Q: The feature that stands out at this site is a tyrosine, the only one there, on a strand among lysines, serines and a few greasy residues. The target is UPF0235 protein COY05_03170 from unclassified Candidatus Peregrinibacteria, perhaps just one domain of it. The binder is a small helical protein of 89 residues.
Target sequence: MTIDKKIIKISIPSSGYLRIKVIPKSQRTEITEILDDKENGPTYKIKIAAPAEKGKANATLIKFLSKELKIQTEKISIISGKTEHLKLVKISA
Starting binder sequence: SNEHQRRARAKIREVSRALLPDDPELHEANRILSGFALDYAQWLDGPDAPPPPGLENISEPDLRRDFAALMSELDRVLRLARARRRAAQ

This is the structural model for those sequences.
Amino acid sequence: MTIDKKIIKISIPSSGYLRIKVIPKSQRTEITEILDDKENGPTYKIKIAAPAEKGKANATLIKFLSKELKIQTEKISIISGKTEHLKLVKISA
Amino acid sequence: SNEHQRRARAKIREVSRALLPDDPELHEANRILSGFALDYAQWLDGPDAPPPPGLENISEPDLRRDFAALMSELDRVLRLARARRRAAQ
């Protein structure tokens, strides 16, 4: 079965917390997969077109989420995992 | 020593006791925050153990800063849960 291109969308969770796994050094910034875990909920796997170093991937992620969720960058915080690929992101009201 | 794990578990128990049964938003928040907090606490209490997945390269100062932030978020959820419980009485 040939799989057509699929657009994976992200929405603001009611909890206000997003679990994101970042893959840096990619050609395009895009959501590639939703990893679902019954106990932990979804983890969004996101390729980031930026180097991993010195918060460049984090800045790119925040800009991407701002655009995808249509919210100001000031409402997006990386609470945990600023230097790690698995990140906990908070969306403020 | 399991100091950080004890602190995290105690906070998580407080949040769990305060949650109304029909509050899926706060139950999800508690579940997500608890998972992160316990992973960080385990690493802080036993740095000789293999790091949890996703934390392989975190520095000790960053680990401590993130753990404090996670505990602060759990405190916020606890305060909100207690306020909602009072409003429901």
How does the binder meet that tyrosine?

A: The tyrosine is the target's Y17. In the starting model, A29, I32 and L33 on the binder's helix 2 rest against it, while E73 and R76 on helix 3 hydrogen-bond to it. Nearby are the target's K90, its strand L86-K87-L88, and a loop running from S80 to H85. Structures and binding effects alike are computed here, and none has been measured, so whether any of these designs really binds is unknown. Each step changes the best design so far, the template.

Q: The first step pairs A29L with L70M. A29 sits against the target's Y17, and L70, on helix 3, against its S80. Is the pair affinity-enhancing, affinity-reducing or affinity-neutral?

A: Affinity-reducing, by a large margin in the prediction, so the template stays as it was. The model no longer settles on a clear docking, so no new contacts can be read. Leucine may be too bulky where alanine fits against Y17, but the pair doesn't show which substitution does the harm.

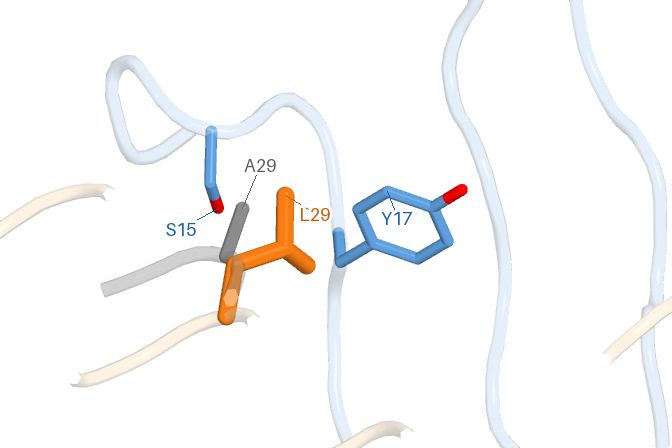
Close-up of A29L, with the old alanine in gray, the new leucine in orange and the target's S15 and Y17 in blue. Throughout, dashed lines are the polar contacts of just the one model drawn; some don't hold up in repeat predictions, and the text doesn't count them.

Q: Next is E73T, on helix 3. E73 hydrogen-bonds to the target's Y17, forms a salt bridge with its K90, and lies against I79. Does the substitution tighten or loosen the modelled complex?

A: It loosens the complex greatly, by prediction, and E73 is kept. T73 still touches Y17 but reaches neither I79 nor K90. Threonine is shorter and carries no charge, so the likely cost is the lost pairing with the lysine.

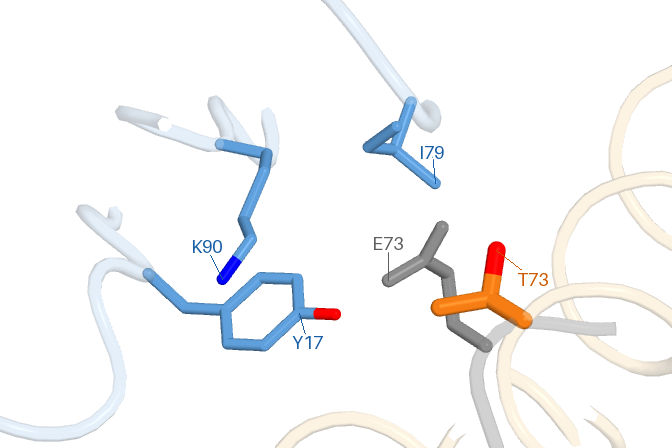
Close-up of E73T beside the target's Y17, I79 and K90.

Q: Now F36N and I58L together. F36, on helix 2, covers the target's R19, L86, K87 and L88. I58, in the loop before helix 3, lies against E84 and hydrogen-bonds to it through its own backbone. What's the likely effect?

A: Likely no real change in predicted binding, and the template stands. That is surprising, because neither N36 nor L58 keeps a steady contact with the target, and hydrogen bonds from E28 to S15 and from Y40 to the backbone of G81 disappear too. The contacts don't explain the result.

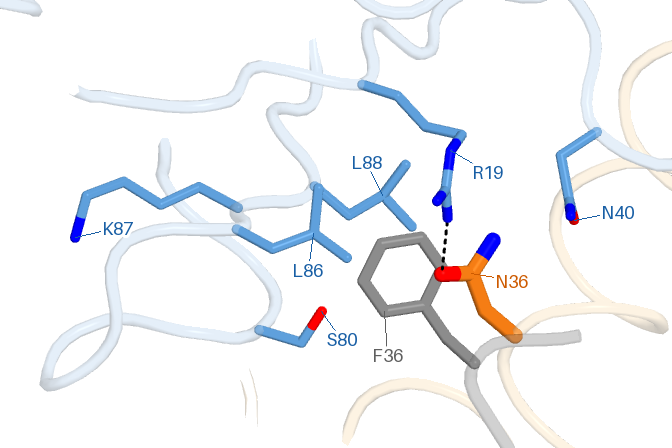
Close-up of F36N near the target's R19, N40, S80, L86, K87 and L88.

Q: The next step is R76I, on helix 3. R76 hydrogen-bonds to the target's Y17, but its positive charge lies close to that of K90. How would you categorise it?

A: Affinity-enhancing, a plain gain in the prediction, so I76 joins the template. The isoleucine only grazes K90, and the bond to Y17 is gone, as is the one from Y40 to the backbone of G81. Relief from two like charges side by side probably outweighs those losses.

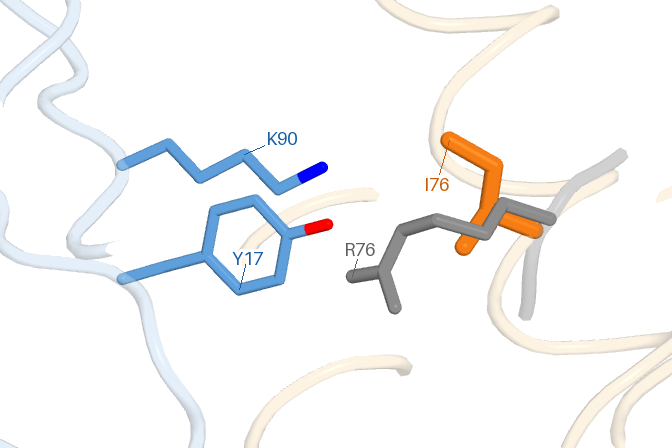
Close-up of R76I beside the target's Y17 and K90.

Q: With I76 in place, W43R and E56N come together. W43, on helix 2, has no steady partner on the target, and E56, in the loop, just brushes E84. Tighter or looser?

A: Much tighter, in the computational model, and both substitutions enter the template. R43 finds no steady partner in this model, and N56 still only brushes E84. Y40 regains its bond to the backbone of G81, while L55 and N57 lose their contacts with E84. Making the binder less negative near the acidic E84 may help, but the two substitutions aren't separated.

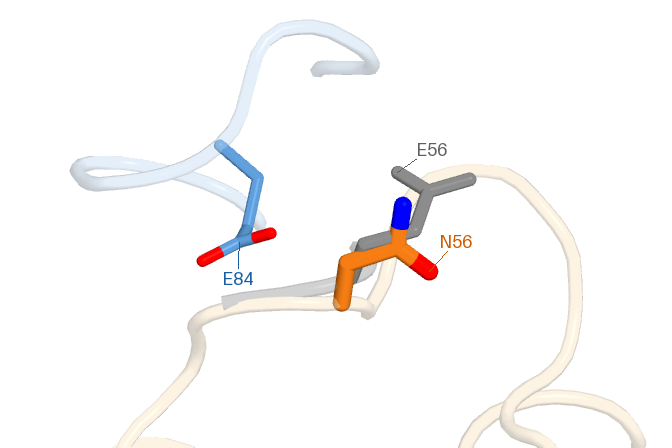
Close-up of E56N beside the target's E84.

Q: On that template, the step is I58P with L70I. I58 still rests on the target's E84 and bonds to it through its backbone; L70 still lies against S80. What's the likely effect?

A: Likely a gain in binding, a plain one by prediction, and P58 and I70 are carried forward. P58 stays against E84 without the backbone bond, and I70 stays against S80. Elsewhere, R31 now hydrogen-bonds to the backbone of K38 and L33 reaches L88, though I32 leaves R19. Proline's stiffness may steady the loop, but the credit can't be divided between the two.

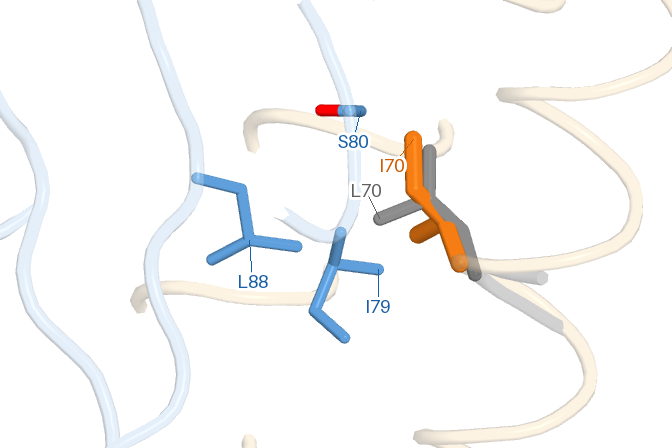
Close-up of L70I near the target's I79, S80 and L88.

Q: Next, E28D on helix 2 and D62E on helix 3. E28 rests against the target's S15, and D62 has only a marginal contact with T83. Which category?

A: Affinity-neutral, as predicted, so the template doesn't change. D28 touches S15 more lightly, and E62 meets T83 much as before. Both substitutions keep the negative charge and alter only the length, which probably matters little at these spots.

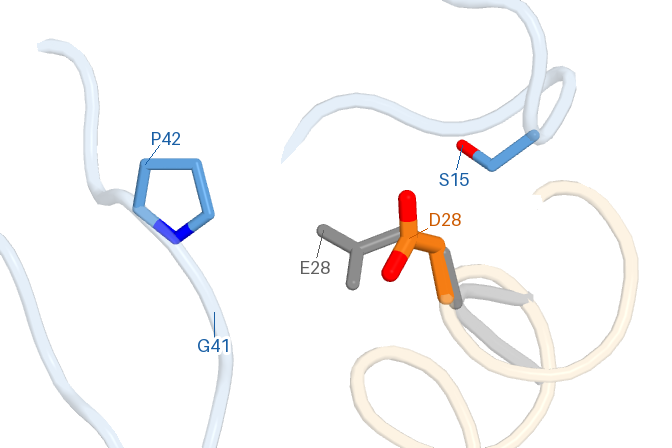
Close-up of E28D near the target's S15, G41 and P42.

Q: I70R returns to helix 3, where I70 now lies against the target's S80. Does an arginine tighten or loosen the complex?

A: It loosens it, and the predicted loss is large; I70 stays. The model finds no clear docking to read contacts from. A long, charged side chain probably can't take the place of a compact greasy one here.

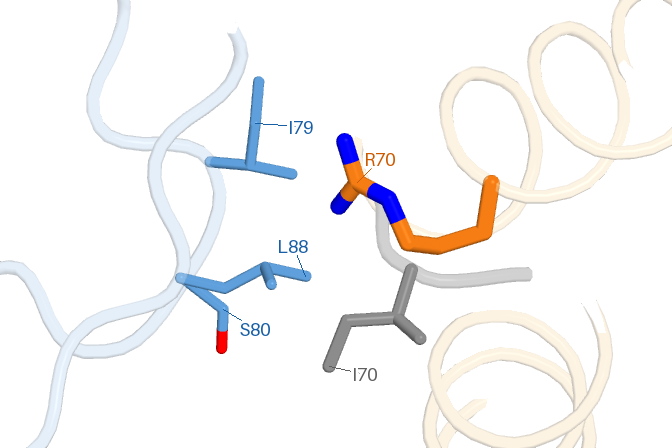
Close-up of I70R near the target's I79, S80 and L88.

Q: What about G54Q with A69L? G54, in the loop, has no steady contact with the target, and A69, on helix 3, only skims I79. What's the likely effect?

A: Likely no real change, by prediction, and the template is kept. Q54 remains without a steady contact and L69 still only skims I79. P58 loses its contact with E84, and R65 comes near the like-charged K82, yet the outcome stays level. Both substitutions sit where little contact is at stake, which may be why.

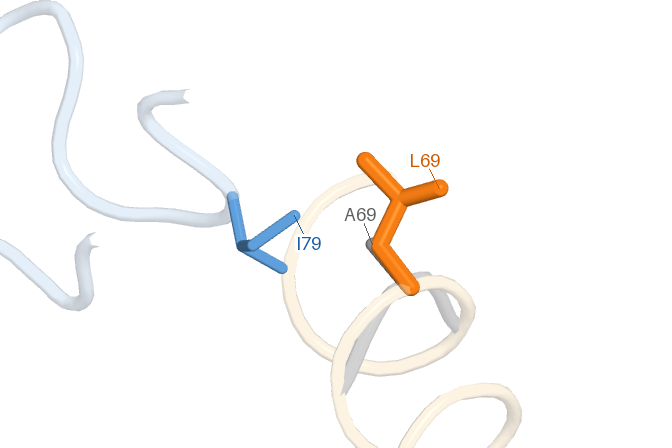
Close-up of A69L beside the target's I79.

Q: Now A29V and R43E, both on helix 2. In the current template A29 touches the target's S15 and Y17, and R43 forms a salt bridge with E84. Enhancing, reducing or neutral?

A: Affinity-reducing, and strongly so in the prediction, so neither is adopted. V29 keeps its neighbours, while E43 pairs with K82 instead of E84. The binder shifts, Y40 moves onto K82, R31 loses K38 and N40, and L33 loses L88. Reversing the charge at 43 may drive that shift, but the extra bulk at 29 could also contribute.

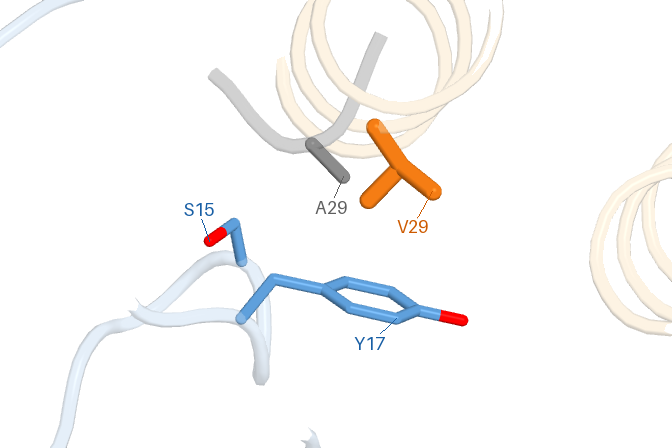
Close-up of A29V beside the target's S15 and Y17.

Q: Then I76V, on helix 3, where I76 grazes the target's K90. Does the modelled complex tighten or loosen?

A: Neither; the predicted complex is essentially unchanged in strength, and I76 remains. V76 has no steady contact with the target. The two side chains are both uncharged and greasy, so either probably avoids the clash of charge with K90.

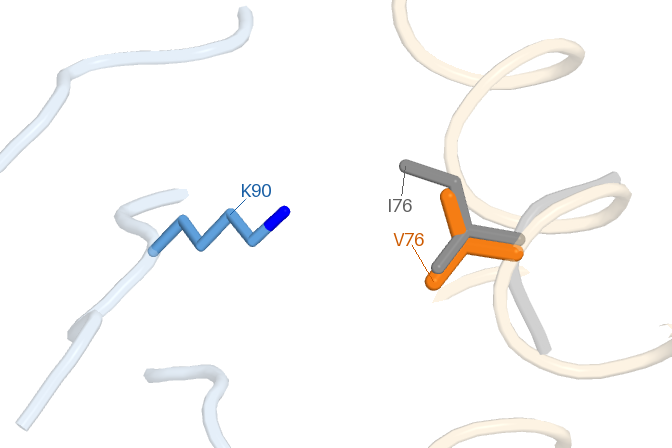
Close-up of I76V beside the target's K90.

Q: The next step joins F36M and Y40F on helix 2. F36 covers the target's R19, L86, K87 and L88. Y40 lies against S80 and hydrogen-bonds to E84 and to the backbone of G81. What's the likely effect?

A: Likely a loss in binding, a large one by prediction, and both old residues stay. M36 holds only L88, F40 barely meets S80, and L33 loses L88. Phenylalanine lacks tyrosine's hydroxyl, so the lost hydrogen bonds are a likely part of the cost, though F36M may share the blame.

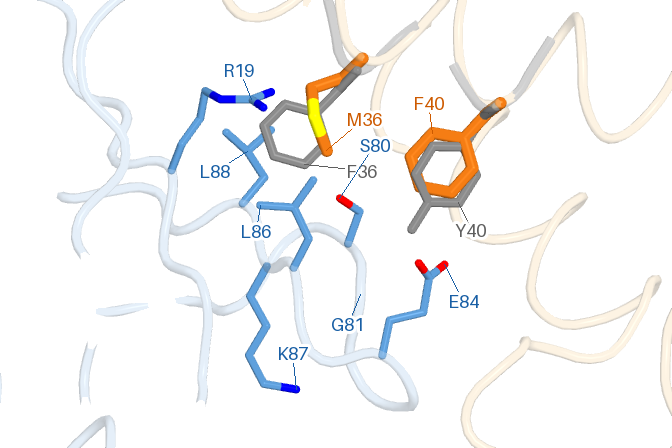
Close-up of F36M and Y40F near the target's R19, S80, G81, E84, L86, K87 and L88.

Q: D66H is next, on helix 3. D66 rests against the target's S80 and hydrogen-bonds to the backbone of G81, although its charge is close to that of E84. How is it categorised?

A: Affinity-reducing, with a large predicted loss, so D66 is retained. H66 touches S80 and G81 but no longer makes the hydrogen bond. Y40 gains a bond to S80 and I32 reaches R19, while L33 leaves L88. The lost bond probably costs more than easing the repulsion from E84 returns.

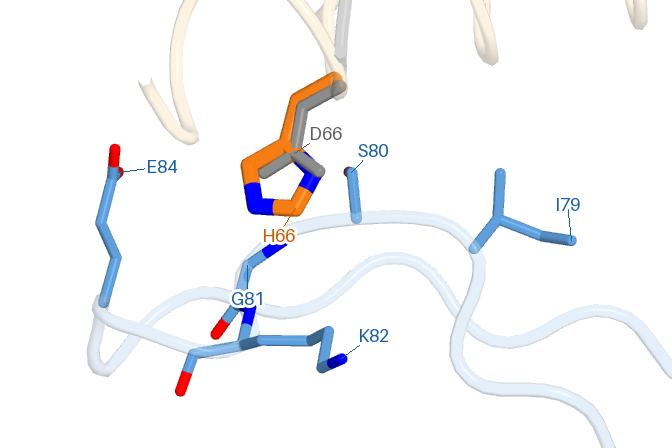
Close-up of D66H near the target's I79, S80, G81, K82 and E84.

Q: Two tyrosines come together in I32Y and L33Y, on helix 2. I32 rests on the target's Y17, and L33 on Y17 and L88. Tighter or looser?

A: Far looser, according to the model, and the template keeps I32 and L33. The binder docks differently: Y32 lies on L86 and K87 and bonds to the backbone of L86 and L88, while Y33 covers L86 and L88. Neither touches Y17 any more. Two larger side chains probably don't fit the original arrangement, and the new contacts don't make up for it.

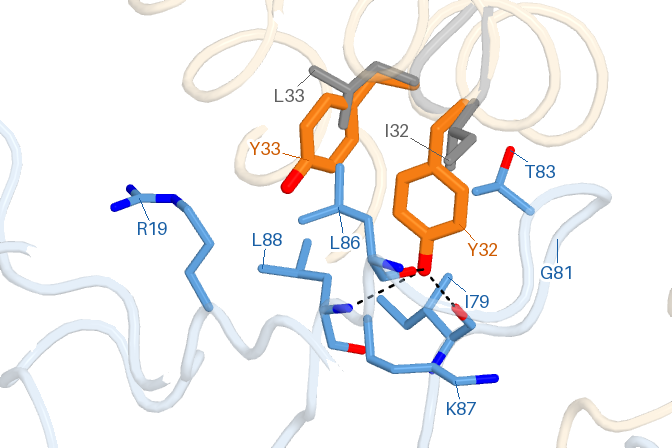
Close-up of I32Y and L33Y, with the old binder laid onto the new pose, near the target's R19, I79, G81, T83, L86, K87 and L88.

Q: E73T comes back, this time with N56T. N56, in the loop, shares a backbone-to-backbone hydrogen bond with the target's T83. E73 still bonds to Y17, pairs with K90 and touches I79. What's the likely effect?

A: Likely a loss in binding, again large by prediction, and neither is accepted. The docking changes, T56 has no steady partner, and T73 ends up against R19 with a hydrogen bond to it. Losing the negative charge that faces K90 is a plausible cause, as it was when E73T was tried alone, but N56T may add to it.

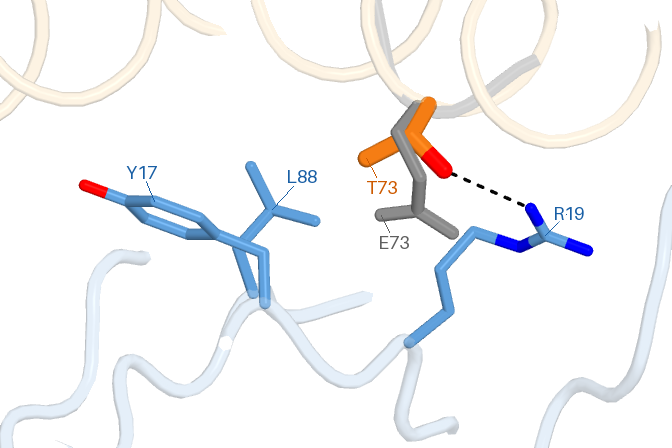
Close-up of E73T, with the old binder laid onto the new pose, near the target's Y17, R19 and L88.

Q: Q42W puts a large aromatic on helix 2, at a position with no steady contact with the target. Which category fits?

A: Affinity-neutral, in the prediction, and Q42 stays. W42 finds no steady contact either. A big side chain probably adds little when the target is out of its reach.

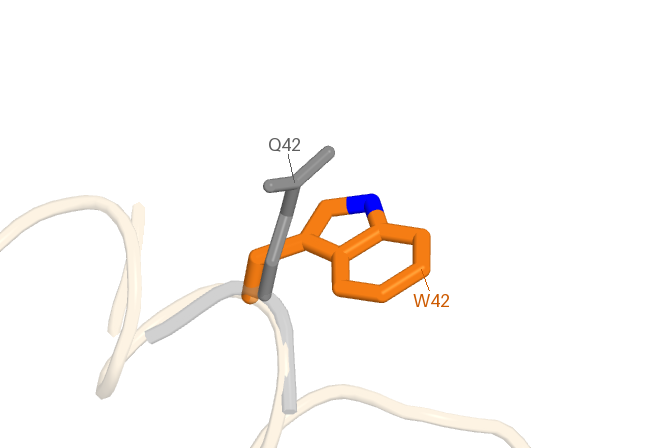
Close-up of Q42W, with no target residue close enough to be drawn.

Q: Now R31K and F36W, on helix 2. R31 hydrogen-bonds to the backbone of the target's K38 and lies against E39 and N40; F36 covers R19, L86, K87 and L88. Does the pair tighten or loosen the complex?

A: It loosens the complex by a wide margin, in the model, so R31 and F36 remain. K31 only skims E39, and W36 gives up R19 for S80 while keeping the L86-K87-L88 strand. Y40 gains a bond to S80, but L33 loses L88. Lysine keeps the charge yet not the bond to K38, which may matter, as may tryptophan's extra size.

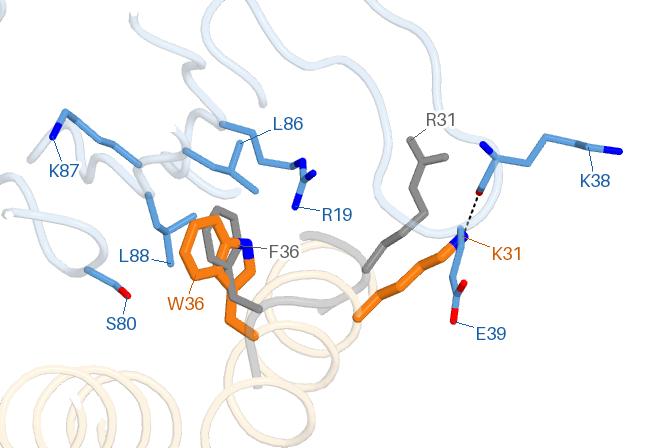
Close-up of F36W and R31K near the target's R19, K38, E39, S80, L86, K87 and L88.

Q: And A69E with V77I, both on helix 3? A69 skims the target's I79, and V77 skims Y17. What's the likely effect?

A: Likely no real change, as computed, so the template stands. E69 and I77 make the same slight contacts as before. Both positions are probably too marginal for these substitutions to matter much.

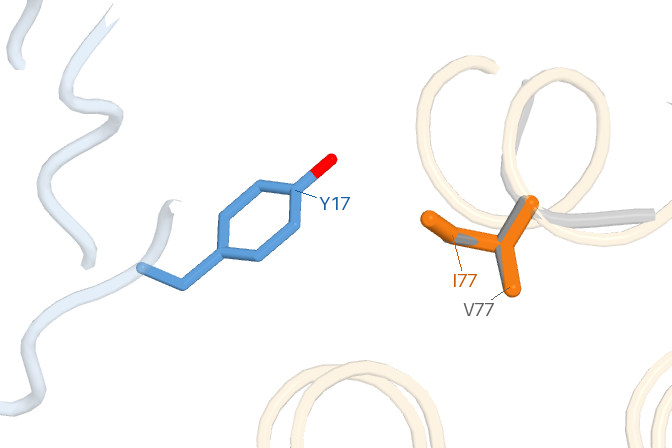
Close-up of V77I beside the target's Y17.

Q: Which design comes out best overall?

A: The template carrying R76I, W43R, E56N, I58P and L70I. It is predicted to bind far better than the starting design, and its modelled interface is confident.
Best design sequence: SNEHQRRARAKIREVSRALLPDDPELHEANRILSGFALDYAQRLDGPDAPPPPGLNNPSEPDLRRDFAAIMSELDIVLRLARARRRAAQ

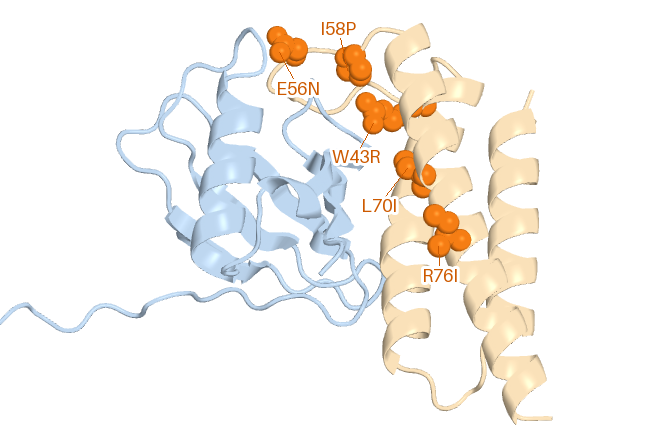
The whole final complex, with the target in pale blue, the binder in pale orange and the side chains that differ from the start as orange spheres.

Q: So what does this target want from a binder?

A: The predictions favor an acidic residue at 73, long enough to meet both the target's Y17 and K90, and an uncharged aliphatic at 76, since arginine there crowds K90. They favor aspartate at 66, bonded to the backbone of G81, and a compact aliphatic at 70, against S80. Arginine at 70 is strongly disfavored.

On helix 2 the evidence is less clean, because the substitutions at the contact positions came in pairs. It leans toward a small residue at 29, aliphatics at 32 and 33, tyrosine at 40 and arginine at 31. Phenylalanine at 36 is the safe choice, though asparagine there, paired with I58L, came out level on the starting design.

Near the acidic E84, arginine at 43 and asparagine at 56 look favorable as a pair, and so does proline at 58 together with isoleucine at 70. Positions 42, 54, 62, 69 and 77 tolerated what was tried, as did 28 when its charge was kept.

What to avoid is positive charge beside K90, the loss of E73 or of the D66 bond, and, more tentatively, added bulk where helix 2 lies against Y17.